An aspartate in a surface loop sits at the heart of this site on a nitrogen fixation protein from Pseudomonadota, and the starting nanobody surrounds it with polar side chains.

Target sequence: MKIGVTSQNLRTITGHASKARSFLMYEWTAEQAVQSVEPLELSMEMSIHAWDKRGDHPLLALDYLITGPCGKSFINQMKQYGVRVRTTDETDPLLAVQQLVAAVVPWAANPVRGA

Starting nanobody: EVQLVESGGGLVQAGGSLGLSCSASGLTISGYVMGWYRQAPGKQREFVARIRDSGRTVYADTVKGRFTISRDNAKNTVYLQMNSLKPEDTAVYYCSSFDIRGGSYWGQGTLVTVSS

Predicted starting complex, target first:
Amino acid sequence: MKIGVTSQNLRTITGHASKARSFLMYEWTAEQAVQSVEPLELSMEMSIHAWDKRGDHPLLALDYLITGPCGKSFINQMKQYGVRVRTTDETDPLLAVQQLVAAVVPWAANPVRGA
Amino acid sequence: EVQLVESGGGLVQAGGSLGLSCSASGLTISGYVMGWYRQAPGKQREFVARIRDSGRTVYADTVKGRFTISRDNAKNTVYLQMNSLKPEDTAVYYCSSFDIRGGSYWGQGTLVTVSS
Repeated sequence: MKIGVTSQNLRTITGHASKARSFLMYEWTAEQAVQSVEPLELSMEMSIHAWDKRGDHPLLALDYLITGPCGKSFINQMKQYGVRVRTTDETDPLLAVQQLVAAVVPWAANPVRGA
Repeated sequence: EVQLVESGGGLVQAGGSLGLSCSASGLTISGYVMGWYRQAPGKQREFVARIRDSGRTVYADTVKGRFTISRDNAKNTVYLQMNSLKPEDTAVYYCSSFDIRGGSYWGQGTLVTVSS
């Protein structure tokens, strides 16, 4: 399971996801739980707002995108691409990712449940 | 060297069915998002279907209910089953792969012609 977090400063969760270019990236597996991976940095032309929509986009590899407040049109657009957007008031990226995993991963498949 | 090779294209009557496959070499598709795009003559390339490493799928509205994408990670292959074909489905069909790191690979395409 692949999770991105909108983070313009690479430390906290930020908003404005359609124009954002910097994302913290995480992978969850039953064997290793949540692991941080290399952050994603997009060119200006590759923000979702500016993207020409002619091919694949690295954010479309995500199962979930966690972000600060964003518009409903962005949420619906990402859903059409198969990416589930979650908005949050949480500022800590790892905490938000762990809360998401606890909410969406089945009990039997989550070895770190209740951590 | 990464290669994606599509096969299964050909001529089919409207209302018929056709199965496409895409064999990958130089990469292991487990961990990648796999997809199909198509391009009709004189038109822009358009999205058809996508399947994640989780098995979760997304379809373009124009093919939903008629096309099925699937993957066999053991055979390093992705498939597109096309049913109830229409003349407007005529296009070159391209296999694609990518991951969260932004690496993107494309096949050279296979022609599907649907006659009325």

All structures and binding effects here come from computed complexes and their interfaces, with nothing measured. Numbering is sequential along each chain and follows no antibody scheme.

That aspartate, target D56, forms a salt bridge with binder R50 and hydrogen bonds with binder Y37 and S96. Nearby, the binder's CDR3 lays F98 and I100 over a largely nonpolar patch that includes target M25, L60 and A61, while CDR2 reaches toward target D63, Y81 and G82. The starting design is the first incumbent, the running best on which each candidate is built.

The first candidate is R52S/S97N/G102M. Binder R52 hydrogen bonds to the target backbone at L60, L62 and G82, while S97 and G102 only graze target D56 and P58, respectively. It comes out far behind in the prediction. No reliable bound arrangement emerges, and the loss cannot be traced to any one edit.

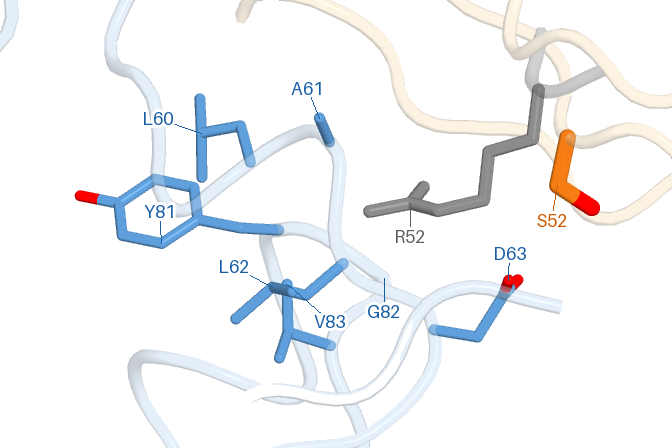
R52S near target L60, L62, D63 and G82, with the old side chain gray, the new one orange and target residues blue, as in all close-ups. Throughout, dashed lines are the polar contacts of just the one model drawn; a bond that most other predictions lack is treated as absent in the text.

R56M/S97H changes the same CDR3 serine along with binder R56, which pairs with target D63, bonds to the backbone of G82 and lies against the like-charged R84. The pair is computed to be strongly unfavorable. The nanobody can no longer be placed with confidence; the removed charge or the added bulk at 97 could be responsible.

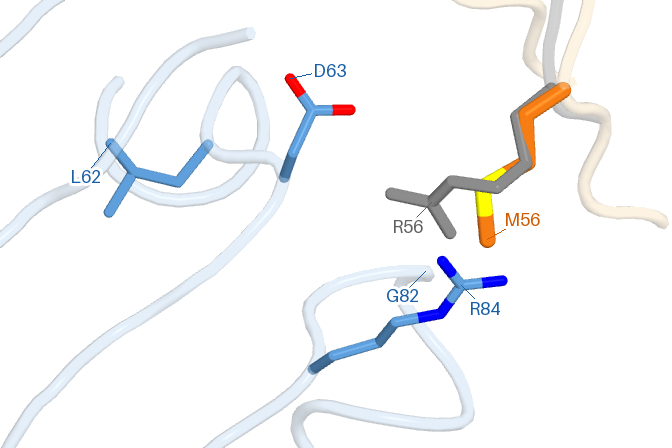
R56M, overlaid on the earlier design's pose, beside target D63, G82 and R84.

F98K/D99M/I100V rewrites the middle of CDR3. F98 rests on target D56, H57, L60 and A61, D99 skims P58 and A61, and I100 covers K2, M25 and A61. The prediction puts this candidate far behind. Its binding geometry is unresolved, though a charged lysine seems a poor substitute for a ring on this patch.

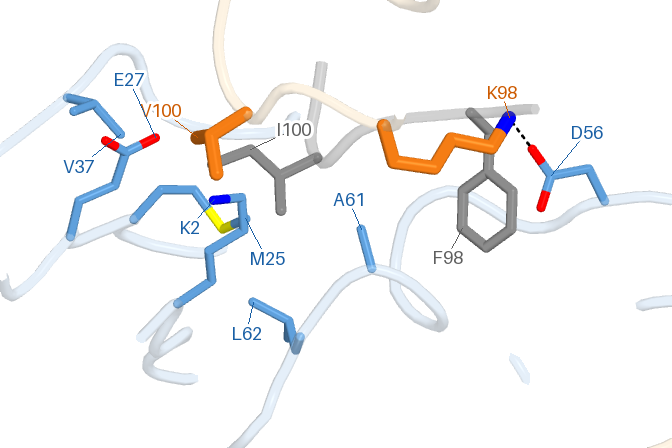
I100V and F98K among target K2, M25, D56, A61 and L62.

I100M alone swaps the branched side chain lying on target K2, M25 and A61 for a longer, unbranched one. It is computed to be favorable and becomes the incumbent. M100 keeps K2 and M25 and gives up A61. With no new partner to explain the gain, a better fit of the flexible methionine is only a guess.

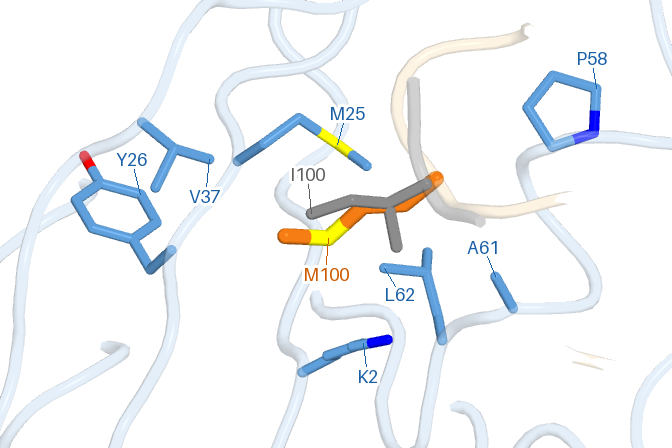
I100M beside target K2, M25, A61 and L62.

R52S now appears by itself, removing the arginine that bonds to the backbone of target L60, L62 and G82. It comes out about level in the prediction, and the incumbent keeps R52. S52 scarcely reaches target D63, but binder S54 gains a hydrogen bond to it, which may compensate. Binder D53 also nears that like charge, and some framework packing on target R54 and G55 is lost. The first candidate's collapse therefore probably involves its other edits.

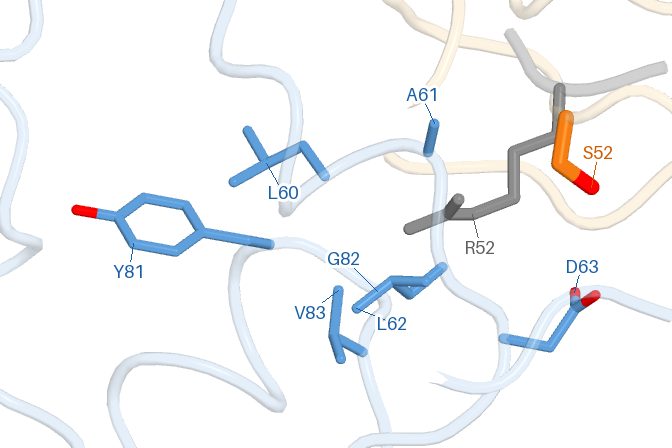
R52S facing target L60, L62, D63 and G82.

In G31Q/S97N/R101D, the CDR1 glycine has a backbone hydrogen bond to target K2, while S97 and R101 make glancing contact with target D56 and L40. The combination is computed to be very unfavorable. There is no dependable complex to inspect, but this is another large loss that includes an edit at binder position 97.

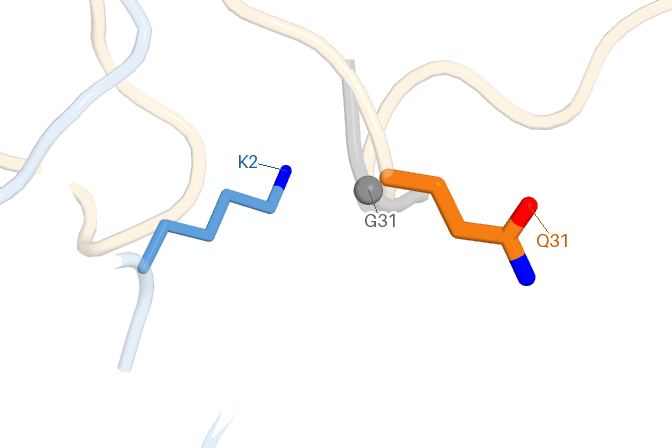
G31Q, overlaid on the earlier design's pose, next to target K2.

S96E puts an acid in place of the serine that hydrogen bonds to target D56. This candidate lands far behind in the prediction. E96 reaches the backbone of D56 but brings its own negative charge close to the aspartate's, and binder Y37 and F98 lose packing on target D56 and H57, respectively. Repulsion and crowding are the likely costs.

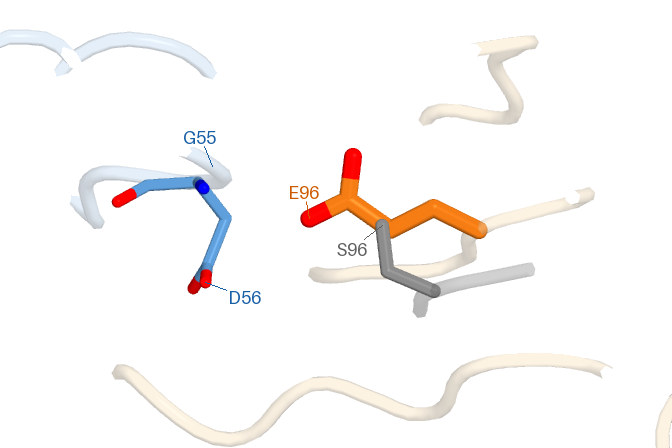
S96E beside target G55 and D56.

R52K/D99N/S104G changes the arginine on the backbone of target L60, L62 and G82, plus two peripheral residues: D99 near target P58 and A61, and S104 near target D56. It comes out ahead in the prediction, and all three edits join M100 in the incumbent. K52 retains the bonds to L62 and G82 and adds a salt bridge with target D63. N99 stays marginal and G104 has no lasting contact. The new charge pair is a plausible source of the gain, though the edits are not separated.

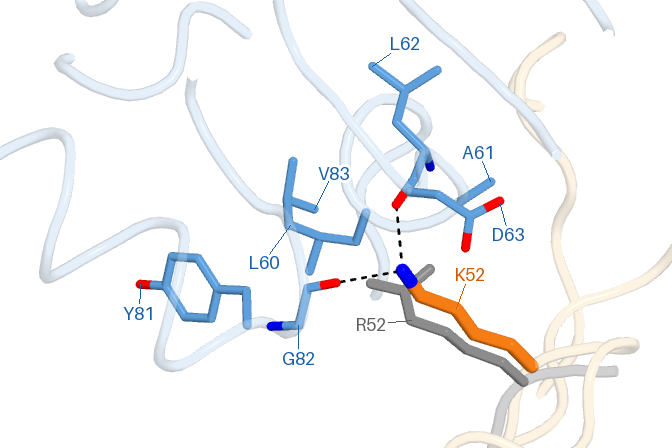
R52K with target L60, L62, D63 and G82.

Next is K52R/V58W/M100L. K52 holds target D63 and the nearby backbone, V58 brushes target Q80, Y81 and G82, and M100 lies on target K2 and M25. The set is computed to be strongly unfavorable. W58 settles against target K79, Y81 and G82 and bonds to the K79 backbone, but R52 lacks the D63 bridge, and L100 leaves M25 for A61 and L62. Those losses, or the bulk of tryptophan, may outweigh the added contacts.

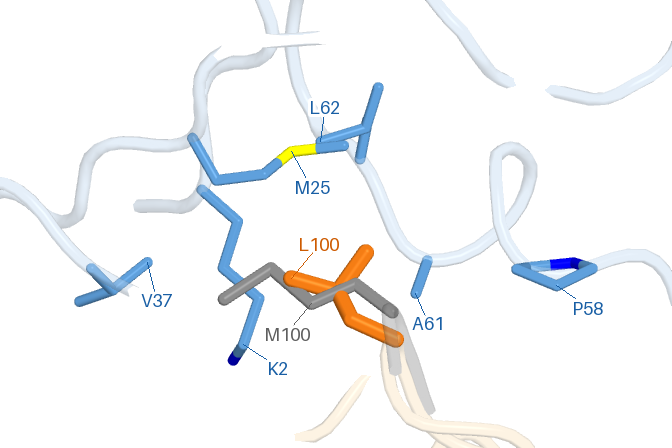
M100L among target K2, M25, A61 and L62.

F98L/R101K replaces the ring spanning target D56, H57, P58, L60 and A61, and an arginine at the fringe of target E38, L40 and P58. In the prediction it falls far behind. K101 gains a salt bridge with target E38, but L98 misses P58, and binder Y37 and R45 lose their bonds to the backbone of target D56 and R54. Leucine may seat this loop less well, although either edit could contribute.

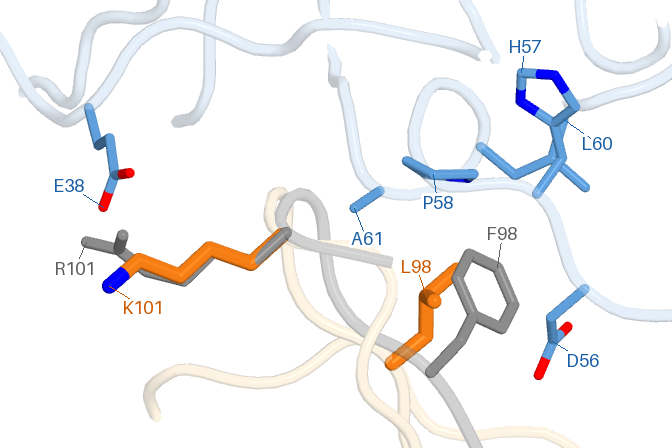
F98L and R101K with target E38, D56, H57, P58, L60 and A61.

V58L/G103E lengthens the valine that only just reaches target Q80, Y81 and G82, and changes a glycine with no stable target contact. The result is computed to be favorable, and both edits pass into the incumbent. L58 now packs against Q80 and Y81, and binder M100 adds target L62. E103 makes no persistent contact, so better nonpolar filling at 58 is the simpler explanation, though an indirect effect on CDR3 remains possible.

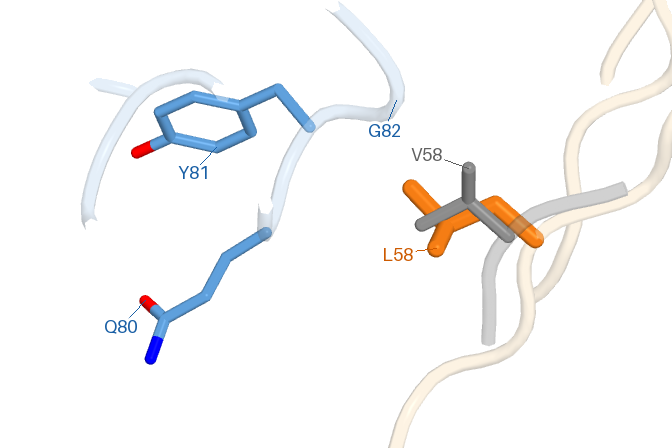
V58L beside target Q80, Y81 and G82.

K52A/S97K/R101P removes the lysine bound to target D63 and the backbone of L62 and G82, and alters the light contacts of S97 with target D56 and R101 with target L40. It comes out far behind in the prediction, with no convincing docked structure. The lost bridge, a large residue at 97 and a proline in CDR3 are all possible causes.

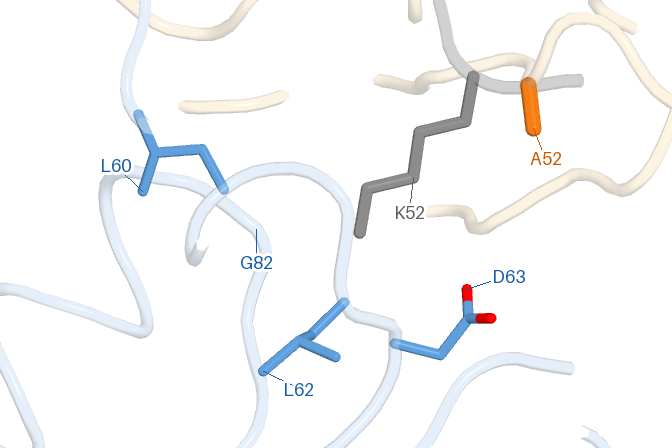
K52A near target L60, L62, D63 and G82.

R50L exchanges the salt-bridge partner of target D56 for a nonpolar residue. This single edit is computed to be highly unfavorable. L50 makes only faint contact with target L60, and new bonds from binder K52 to the target backbone do not make up the difference. D56 probably needs a countercharge when the binder covers it.

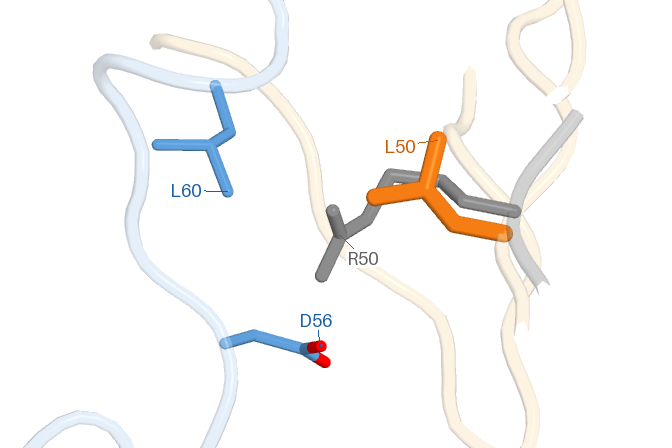
R50L with target D56 and L60.

S97P changes only the serine that lightly touches target D56. It comes out far behind in the prediction, and the complex has no trustworthy geometry. So slight a contact cannot explain the loss. Proline restricts the backbone and lacks an amide hydrogen, so it may distort the base of CDR3, as larger residues here might through their bulk.

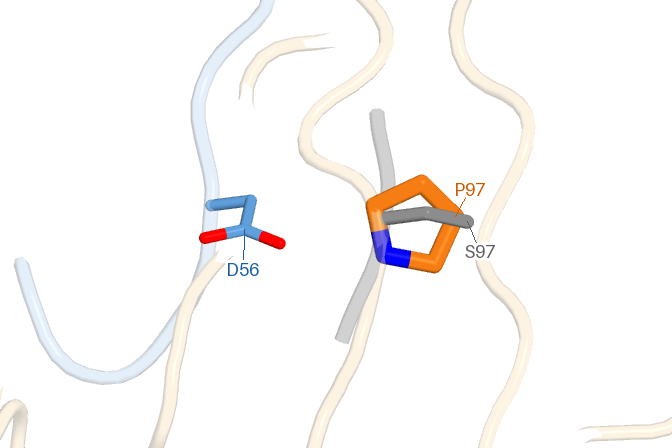
S97P, overlaid on the earlier design's pose, near target D56.

S96R offers target D56 a positive charge in place of the serine's hydrogen bond. The prediction leaves it far behind the incumbent. R96 does form a salt bridge with D56, but binder Y37 and R45 lose bonds to the backbone of target G55 and R54, and F98 comes off target A61. Since long side chains of either charge fare badly here, size appears to be the constraint.

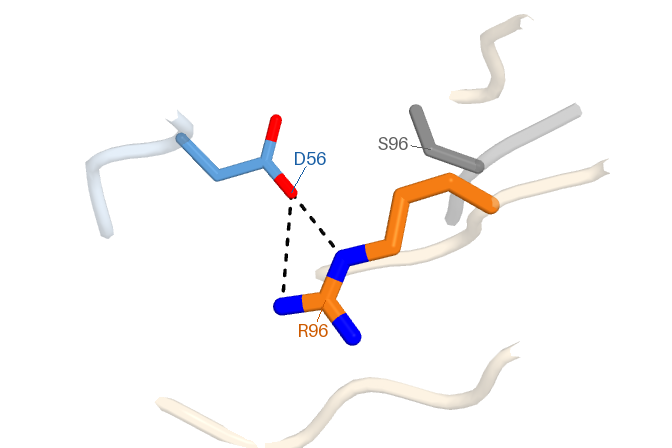
S96R beside target D56.

R50K/D53N edits two salt bridges, from binder R50 to target D56 and from binder D53 to target K2. Together they are computed to be very unfavorable. K50 still pairs with D56, but N53 merely rests against K2, and binder Y37 loses its bonds to the backbone of target G55 and D56. The missing K2 bridge may be the cost, or lysine may hold the target loop differently from arginine.

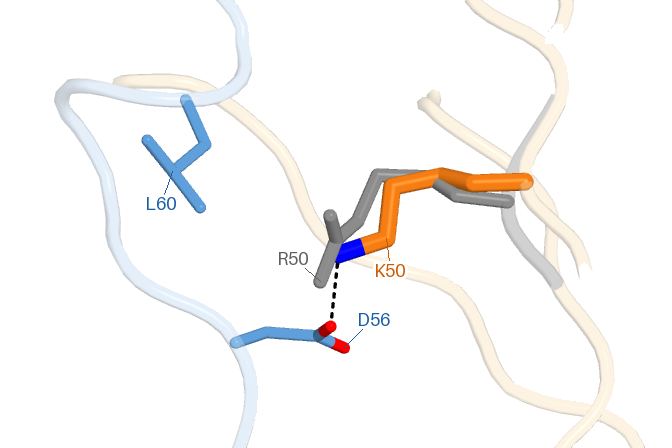
R50K next to target D56 and L60.

R50N/D53E/F98Y changes the same partners of target D56 and K2, and adds a hydroxyl to the ring covering target D56, H57, P58, L60 and A61. This candidate ends up far behind in the prediction. E53 preserves the bridge to K2 and Y98 keeps the ring's contacts except P58, but N50 no longer engages the target. Losing the D56 countercharge is a likely cause, as with R50L, though the other edits may share in it.

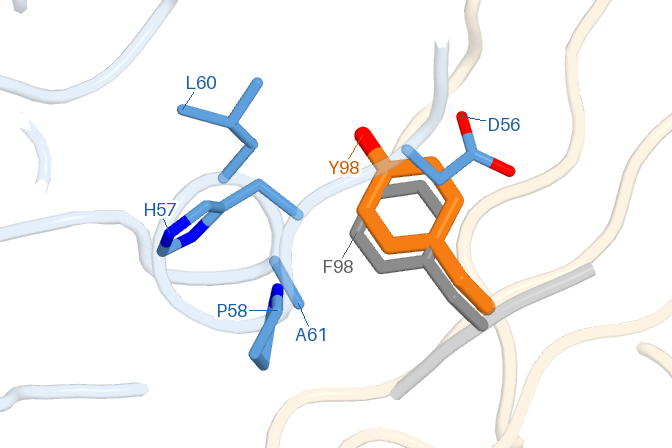
F98Y against target D56, H57, P58, L60 and A61.

The best design overall is the remaining incumbent, which carries R52K/V58L/D99N/I100M/G103E/S104G. It comes out far ahead of the starting nanobody in the prediction, and its interface is modelled with confidence.

Final nanobody: EVQLVESGGGLVQAGGSLGLSCSASGLTISGYVMGWYRQAPGKQREFVARIKDSGRTLYADTVKGRFTISRDNAKNTVYLQMNSLKPEDTAVYYCSSFNMRGEGYWGQGTLVTVSS

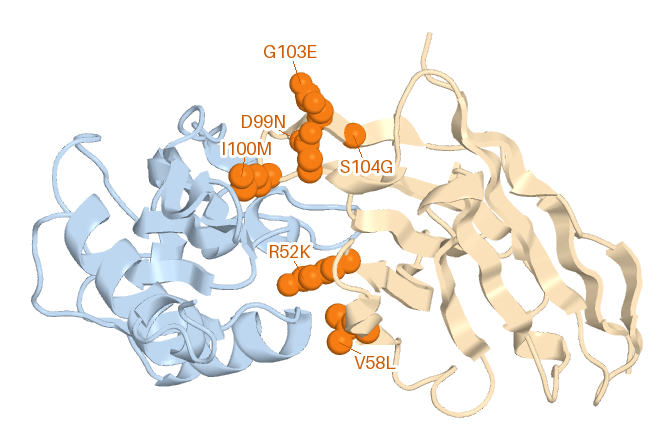
The whole final complex, with the target pale blue, the binder pale orange and the side chains that differ from the start as orange spheres.

Against this target, the predictions favor a binder that encloses target D56 with an arginine at 50, a small hydrogen-bonding serine at 96 and the framework's Y37, while binder Q44, R45 and W106 hold the adjoining target R54 and G55. On the nonpolar patch they favor phenylalanine at 98 and methionine at 100, the latter lying on target K2, M25 and L62. In CDR2, the preferred combination has K52 paired with target D63, D53 paired with target K2, and a medium-sized nonpolar L58 against target Q80 and Y81. These CDR2 preferences and that for F98 rest on grouped edits, and position 52 also tolerates serine in place of arginine.

The predictions argue against removing the positive charge at binder position 50 or placing a long charged residue at 96. They also favor leaving S97 alone, since every candidate that changes it loses a reliable pose, although only proline is tested by itself. A new salt bridge is a poor trade in these models when it comes with a looser hold on the backbone of the target's D56 loop.